# Designing a minibinder for a Cetobacterium LUD domain

The binder covers a surface made of a strand, a nearby helix and several loops on a LUD domain-containing protein from Cetobacterium. All structures and effects on binding described here are computational predictions, not measurements.

Target sequence: MDKNIEWLYNLKAQNMTKILLSKEYDAILVKNLEELKNSMLSKVFLDESFVLDQTPFIESLDFIHSIAKKGCRIYDYKKEPNAILADNFIVGCDFITENGELIFLDDFSSCASLFGPKRVFVIAGINKFIKNLAEFETMAPEILKIRNYFSETSDNFSLIHHGRKFPDKYTIFIVPEDIGF

Starting binder: SRRIRILERLFAADYSAIAFFSLPDGGYRAYVAVLEEDDDGNPVYSIYEVDVDNPGNRTLVETIDLR

Predicted structure:
């Protein structure tokens, strides 16, 4: 990666982490994907269950193998109707605003981010950062058009405005990389 | 937009965890998760359906035990 781009990505990630901390989230800046994986796995408890978002990025981290190796139960939400009962949810959000709002668009993630799991681990690269809700309204229809082409989705969403009223529920890992989706 | 105005109204009512649904008739439905305590002081999440035009008017839908 070009050092100027790497420096810019680190600056963007640092600034967003500060915003999220000011909104009372448990926000963690990680240096790279290896540190992300190690930090996430340090929070895995043996007797707890997990459900994971099934996006290409989340699957590329191979958390399922690592978590299963510790002996934790893992739900597959596409096969198991009780996956919402998992103790922990690992997800990439769709947007984070510069006002610290987390936004989830997919049908399962919009529910599981608020309901069911008692802990939610959110992973976001710099490509998820937007300025405000007005930008969300501009960008969300374009994403939904793409998703509706490949599958039936709604334009429903969930939003978390700050972490103040949810101590110990939301942990946000900020990665200074473009993680796709 | 009306969605942003509704969200800002919910923020002003001190709601911070919102599920937002668009209805076929062009209206909206919102649910909020609120951290509360039961009668014994144990933490619970209460899920309310809120009136998007008057967010103080809400109906308990479900309670989720955090233990």
């Amino acid at each position: 990666m070009d050092k100027n781009i790497e420096w810019l990505y680190n600056l963007k990630a640092q600034n967003m982490t500060k915003i999220l901390l000011s909104k009372e989230y448990d926000a963690i800046l990680v240096k790279n994907l290896e540190e992300l994986k190690n930090s996430m796995l340090s929070k895995v408890f043996l007797d707890e269950s997990f459900v994971l978002d099934q996006t290409p990025f989340i699957e590329s981290l191979d958390f399922i193998h690592s978590i299963a190796k510790k002996g934790c139960r893992i739900y597959d939400y596409k096969k198991e109707p009780n996956a919402i009962l998992a103790d922990n949810f690992i997800v990439g959000c769709d947007f984070i605003t510069e006002n610290g709002e987390l936004i989830f668009l997919d049908d399962f993630s919009s529910c599981a981010s608020l309901f069911g799991p008692k802990r939610v681990f959110v992973i976001a690269g710099i490509n998820k950062f937007i300025k405000n809700l007005a930008e969300f309204e501009t960008m969300a229809p374009e994403i939904l058009k793409i998703r509706n082409y490949f599958s039936e989705t709604s334009d429903n969403f969930s939003l978390i405005h700050h972490g103040r009223k949810f101590p110990d529920k939301y942990t946000i890992f900020i990665v200074p990389e473009d993680i796709g989706f | 937009s009306r969605r942003i105005r509704i969200l800002e109204r919910l923020f002003a009512a001190d709601y911070s965890a919102i599920a937002f649904f668009s209805l076929p008739d062009g209206g909206y439905r919102a649910y909020v998760a609120v951290l509360e305590e039961d009668d014994d002081g144990n933490p619970v999440y209460s899920i309310y359906e809120v009136d998007v035009d008057n967010p103080g008017n809400r109906t308990l839908v479900e309670t989720i035990d955090l233990r």

The binder has 67 residues, so every residue numbered above 100 belongs to the target. Initially, its first strand pairs with the target's F157, L159 and H161, its helix lies against L133 and E137, and its other strands face F115 and the loop around F166. Each variant is built from and compared with the working design, the best one so far.

## Variant 1

Problem: I4L/A33T would impair predicted recognition of the target. True?

Solution: Not true; predicted recognition stays about steady. In the helix, leucine rests against L133 and E137 just as isoleucine does. On the second strand, A33 only grazes F166, whereas threonine presses against it and hydrogen-bonds to the L114 backbone. This brings no clear benefit, and neither mutation is kept.

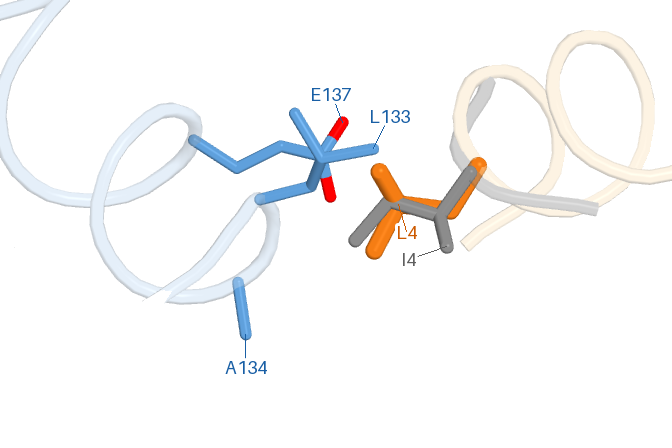
I4L is shown beside L133, A134 and E137, with the old side chain gray, the new one orange and target residues blue. Throughout, dashed lines are the polar contacts of just the one model drawn; the description keeps to bonds found in a majority of the models.

## Variant 2

Problem: Would the binder be expected to bind better or worse after D14V/S16T?

Solution: Far worse, with no reliable placement on the target, so both are dropped. In the loop before the first strand, D14 normally forms a salt bridge with K165, and S16 pairs with the H161 backbone. Valine removes the charge, and both replacements branch near the backbone, which may strain this loop.

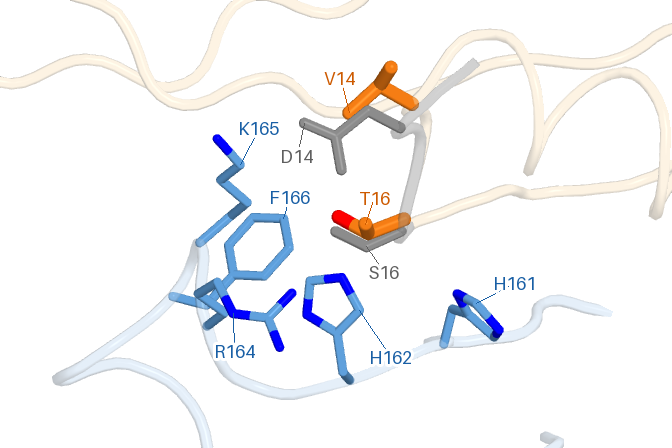
D14V/S16T is shown with H161, H162, R164 and K165.

## Variant 3

Problem: Could you tell me whether R3G/A17Y loses or gains predicted affinity?

Solution: It loses a great deal, has no dependable binding mode and is discarded. Glycine removes the R3 salt bridge to E137 and may loosen the helix. On the first strand, A17 lies against F166, where a tyrosine ring might not fit. Either could be responsible.

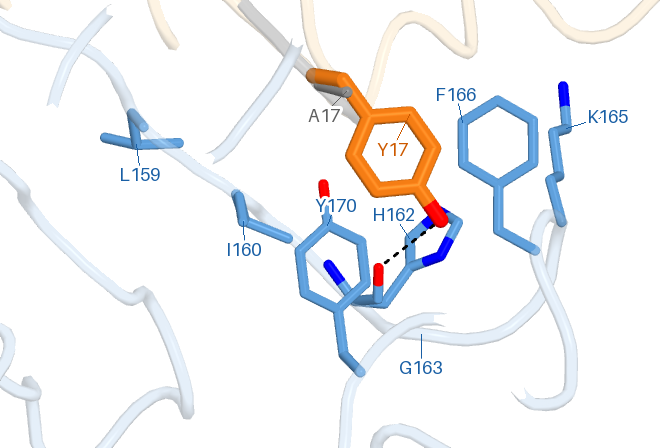
A17Y is shown among I160, H162, F166 and Y170.

## Variant 4

Problem: F20L/L35M would impair modelled recognition of the target. True?

Solution: Not true; it is about unchanged. On the first strand, L20 preserves the backbone pairing and side-chain contact with F157, suggesting that a ring is optional. On the second, methionine trades the contacts of L35 with K165 and P167 for F166. The working design stays.

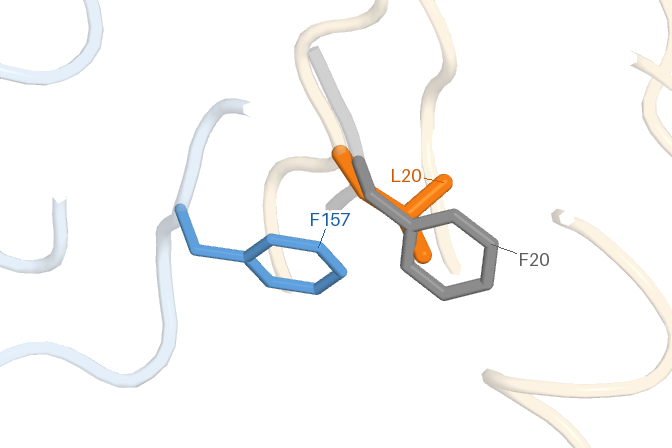
F20L is shown next to F157.

## Variant 5

Problem: Is binding predicted to be better or worse after A17E/Y31I?

Solution: Better, and both mutations enter the working design. Where A17 meets only F166, glutamate also lies against L114 and Y170, hydrogen-bonds to Y170 and forms a salt bridge with K169. On the second strand, Y31 has no lasting contact and isoleucine merely brushes F115. Reaching polar partners from position 17 is the likelier explanation, though it is not tested alone.

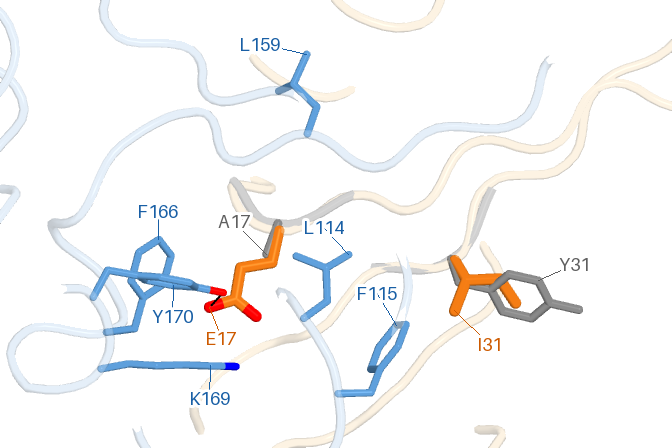
A17E/Y31I is shown with L114, F115, F166, K169 and Y170.

## Variant 6

Problem: Does L7M/F21V lose or gain predicted affinity relative to the working design?

Solution: It loses affinity and is set aside. In the helix, L7 touches F157 and L159; methionine keeps F157 but exchanges L159 for L133 and F136. The salt bridge between R3 and E137 also disappears. On the first strand, valine still meets N156, as F21 does. The helix may sit less well, but the cause is unresolved.

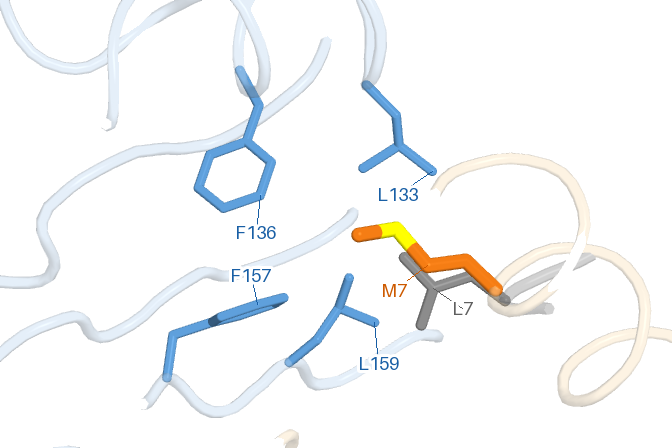
L7M is shown with L133, F136, F157 and L159.

## Variant 7

Problem: F21R/I47L would impair predicted recognition of the target. True?

Solution: True, so neither is retained. Arginine keeps the contact of F21 with N156 and adds a hydrogen bond to the F157 backbone. On the third strand, leucine meets F115 just as I47 does. These contacts do not explain the decline.

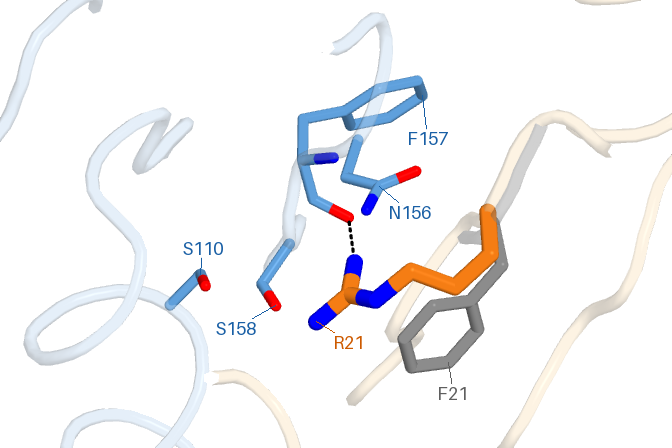
F21R is shown near N156, F157 and S158.

## Variant 8

Problem: Should we expect better or worse binding after S1L/R3I/L35H?

Solution: Worse, and the working design stands. At the N-terminus, S1 hydrogen-bonds to E137 and R3 forms a salt bridge with it. Their replacements offer only nonpolar contact, with I3 also reaching F157. H35 settles against F166, which L35 now only skims. Depriving the E137 carboxylate of both polar partners is a plausible cost.

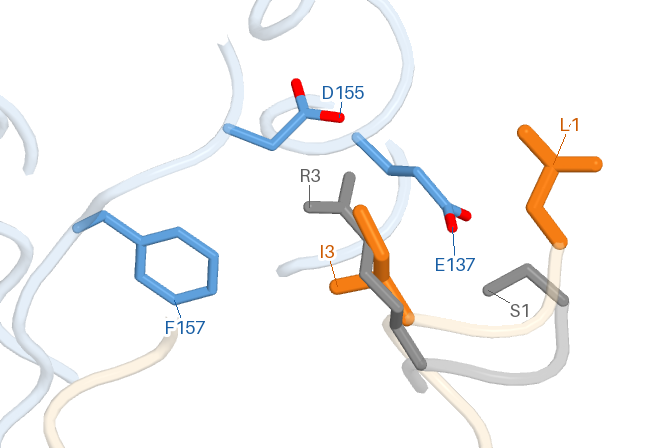
S1L/R3I is shown with E137, D155 and F157.

## Variant 9

Problem: Please tell me whether D14E/S16G loses or gains modelled affinity.

Solution: It loses heavily and is not kept. The longer glutamate forms a salt bridge with R164 but gives up the hold of D14 on K165, including a backbone hydrogen bond. Glycine still pairs with H161 but loses the contact of S16 with H162. Preserving charge is evidently not enough here; reach or loop stiffness may also matter.

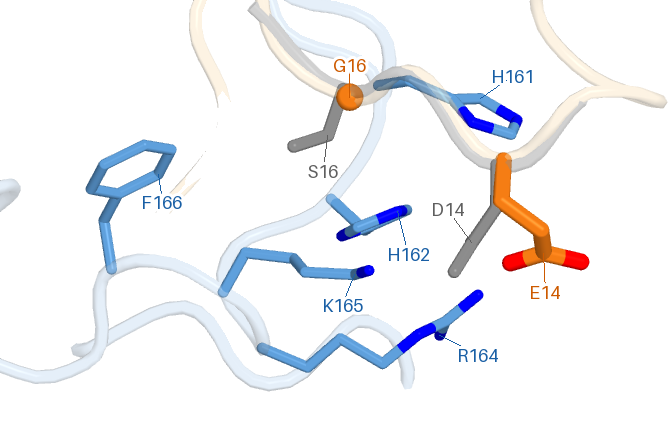
D14E/S16G is shown with H161, H162, R164 and K165.

## Variant 10

Problem: S16A/V34E would impair computed recognition of the target. True?

Solution: Not true; it improves, and both mutations carry forward. Alanine keeps the H161 pairing and H162 contact of serine while also touching K165. On the second strand, V34 has no stable partner, but glutamate forms a salt bridge with K165. D14 also gains a hydrogen bond to H162. A compact loop and another acid beside the lysine may both help.

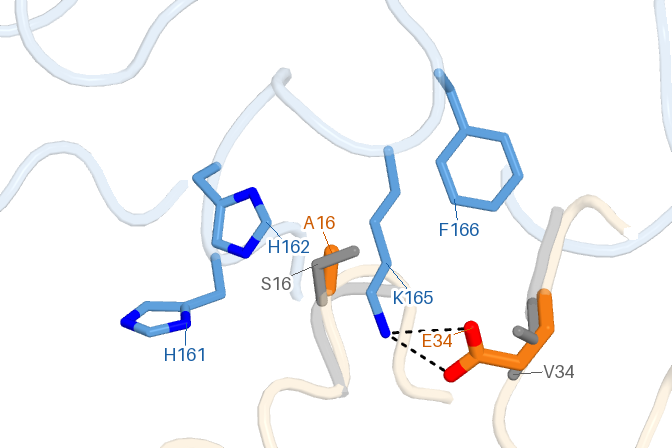
S16A/V34E is shown with H161, H162, K165 and F166.

## Variant 11

Problem: Would predicted binding be better or worse after Y15W/F20E/F21Q?

Solution: Much worse; no trustworthy complex emerges, and the variant is dropped. Tryptophan enlarges a loop residue that only brushes H161 and K165, while glutamine replaces the ring beside N156. F20E puts a charge against the nonpolar F157, a likely penalty, though the three effects cannot be separated.

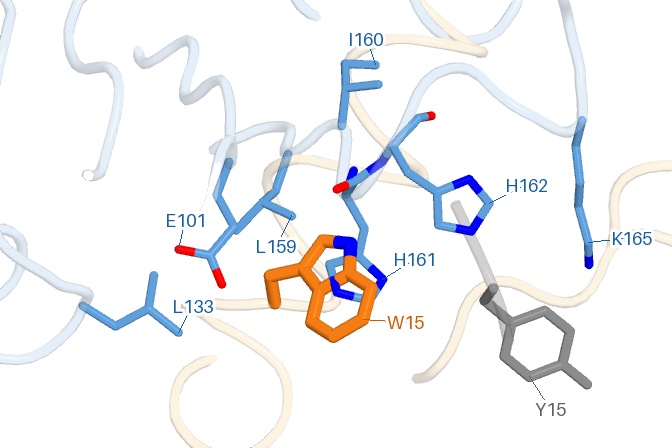
Y15W, laid onto the earlier design's pose, is shown near L159, H161 and K165.

## Variant 12

Problem: Can you say whether R3M/F21Q/S22K loses or gains predicted affinity?

Solution: Neither gain nor loss is clear, so nothing is adopted. Methionine gives up the E137 salt bridge but lies against F136, E137 and F157, perhaps compensating while S1 remains. Q21 still meets N156. At the strand's end, K22 loses the backbone hydrogen bond of S22 with N156. F21Q alone now seems unlikely to explain the previous result.

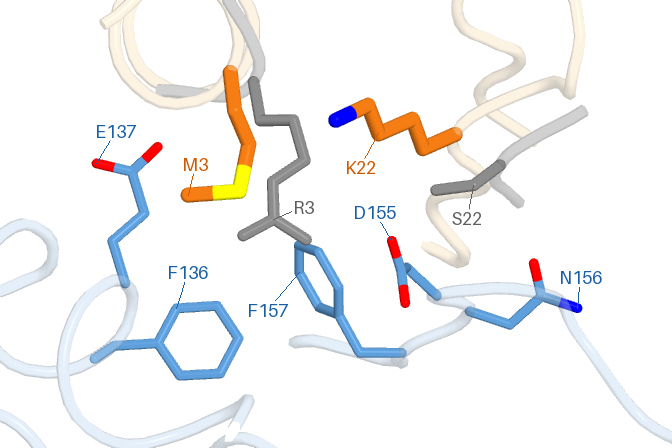
R3M/S22K is shown with F136, E137, N156 and F157.

## Variant 13

Problem: E17D/A33N/Y45F would impair predicted recognition of the target. True?

Solution: Not true; it improves, and all three join the working design. The shorter aspartate keeps the bonds to K169 and Y170 and restores an L114 contact lost in variant 10. Unlike alanine, N33 hydrogen-bonds to the L114 backbone and lies against F115 and F166. On the third strand, F45 stays against F166 but loses the F115 contact and K169 hydrogen bond of tyrosine, touching K169 instead. A snugger combined fit is plausible; the L114 bond alone may not suffice, since T33 also makes it in variant 1.

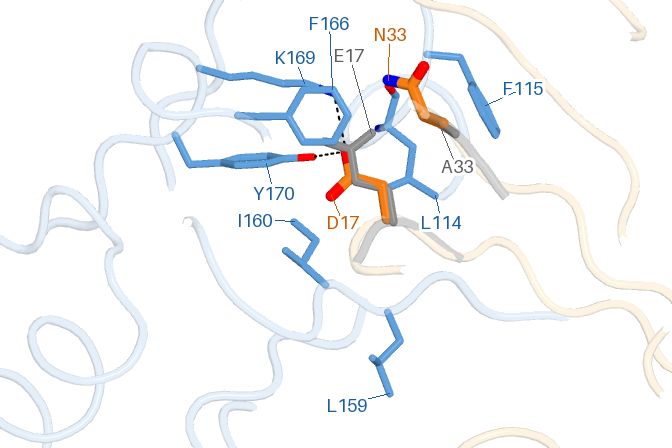
E17D/A33N is shown with L114, F115, F166, K169 and Y170.

## Variant 14

Problem: Is the binder expected to bind better or worse after D17E/F20L/F21Q?

Solution: Neither; it should be similar, and the working design stays. Glutamate retains the bonds to K169 and Y170 while exchanging L114 for F115 and I160. L20 and Q21 preserve the contacts with F157 and N156. Either acid seems to suit position 17.

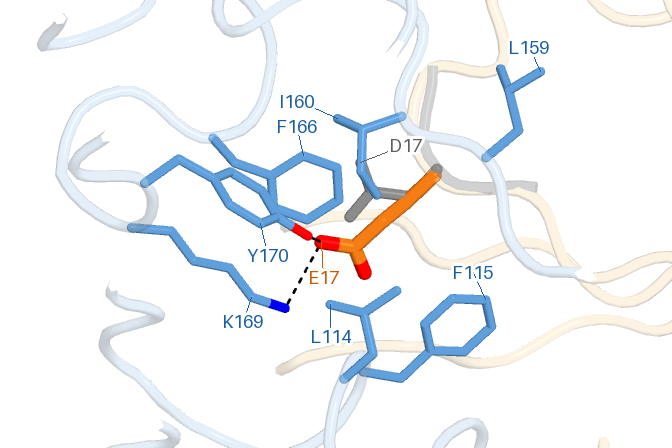
D17E is shown with L114, F115, I160, K169 and Y170.

## Variant 15

Problem: Could you tell me whether I18H/L66F loses or gains computed affinity?

Solution: It loses substantially and is discarded. On the first strand, histidine keeps the backbone pairing of I18 with L159 and adds contact with H161. However, the binder's F11 loses L133 and L159, and D17 loses its K169 salt bridge. Near the C-terminus, F66 rests on K118 without the backbone hydrogen bond of L66. The polar ring at 18 may disturb the neighboring nonpolar cluster.

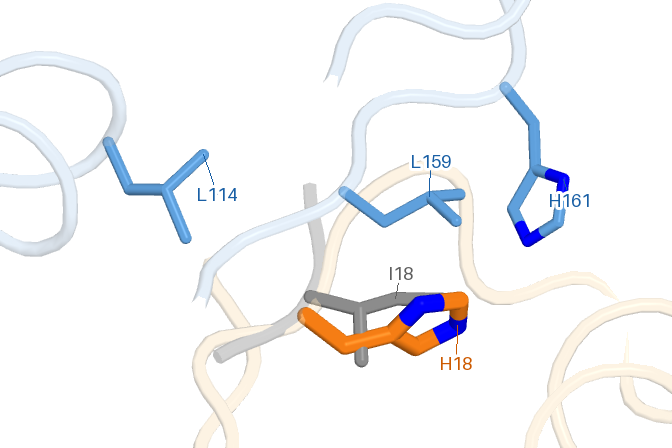
I18H is shown with L114, L159 and H161.

## Variant 16

Problem: E49D/R67N would impair modelled recognition of the target. True?

Solution: True, and severely, so neither is kept. Neither acid at position 49, on the third strand, holds a target contact, and N67 loses only the faint touch of the terminal R67 on K118. Yet the binder shifts: F11 leaves L133, D14 loses its backbone bond with K165, and the pairing of A16 with H161 changes. The mutated residues' own contacts do not account for this.

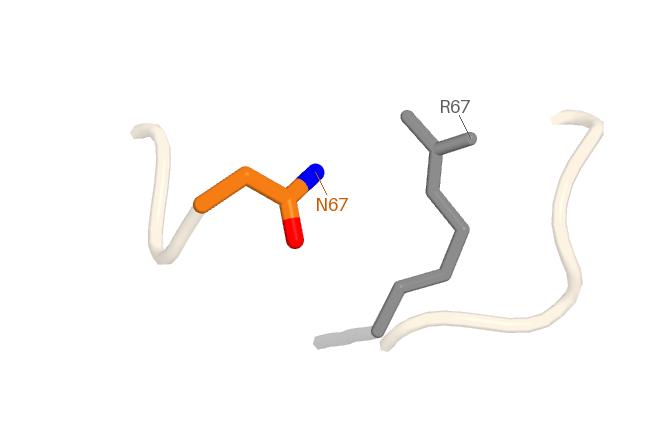
R67N is shown with the old binder laid onto the new pose and no target residue close enough to draw.

## Variant 17

Problem: Would modelled binding be better or worse after D17Q/N33Q?

Solution: Neither; it is about the same, and the mutations are not adopted. Q17 hydrogen-bonds to K169 and Y170, so polar bonding seems able to replace the salt bridge. Q33 keeps the L114 backbone bond and F115 contact but loses F166.

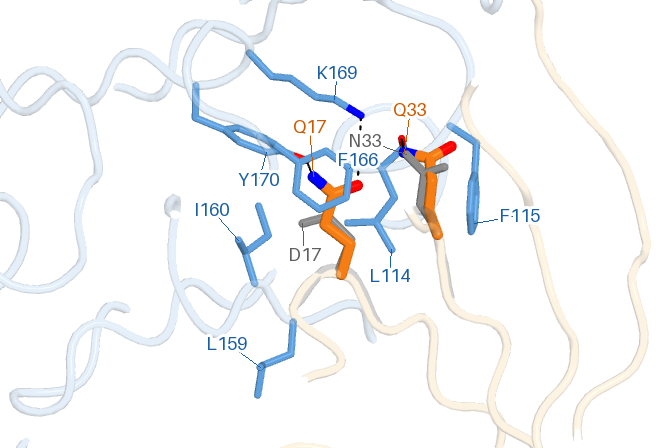
D17Q/N33Q is shown with L114, F115, F166, K169 and Y170.

## What the target asks of a binder

The best design is variant 13, which carries S16A/A17D/Y31I/A33N/V34E/Y45F. It has a confidently modelled interface and is predicted to bind far better than the starting binder.

Final binder: SRRIRILERLFAADYADIAFFSLPDGGYRAIVNELEEDDDGNPVFSIYEVDVDNPGNRTLVETIDLR

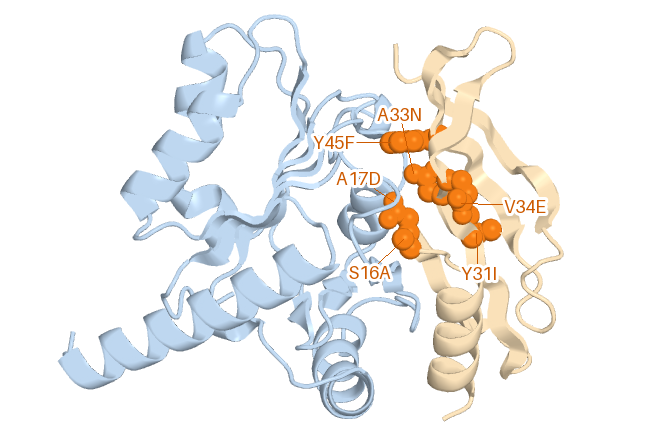
The final complex shows the target in pale blue, the binder in pale orange and side chains that differ from the start as orange spheres.

The predictions favor backbone pairing from binder positions 16, 18 and 20 to the target's H161, L159 and F157, backed by nonpolar I4, L7, F11 and I18. Position 20 accepts phenylalanine or leucine, and 21 tolerates glutamine. E137 appears to want a polar partner from position 1 or 3.

Around the target's basic loop, they favor aspartate at 14, alanine at 16 and glutamate at 34 facing K165. Position 17 suits aspartate, glutamate or glutamine, each reaching K169 and Y170. An amide at 33 can bond to the L114 backbone, while nonpolar residues at 31, 45 and 47 cover F115 and F166.

Changes to avoid include replacing D14, glycine or threonine at 16, tyrosine at 17, histidine at 18 and an acid at 20, although each is tested only alongside other mutations. Even positions with little target contact, such as 49 and 67, cannot be assumed free to change.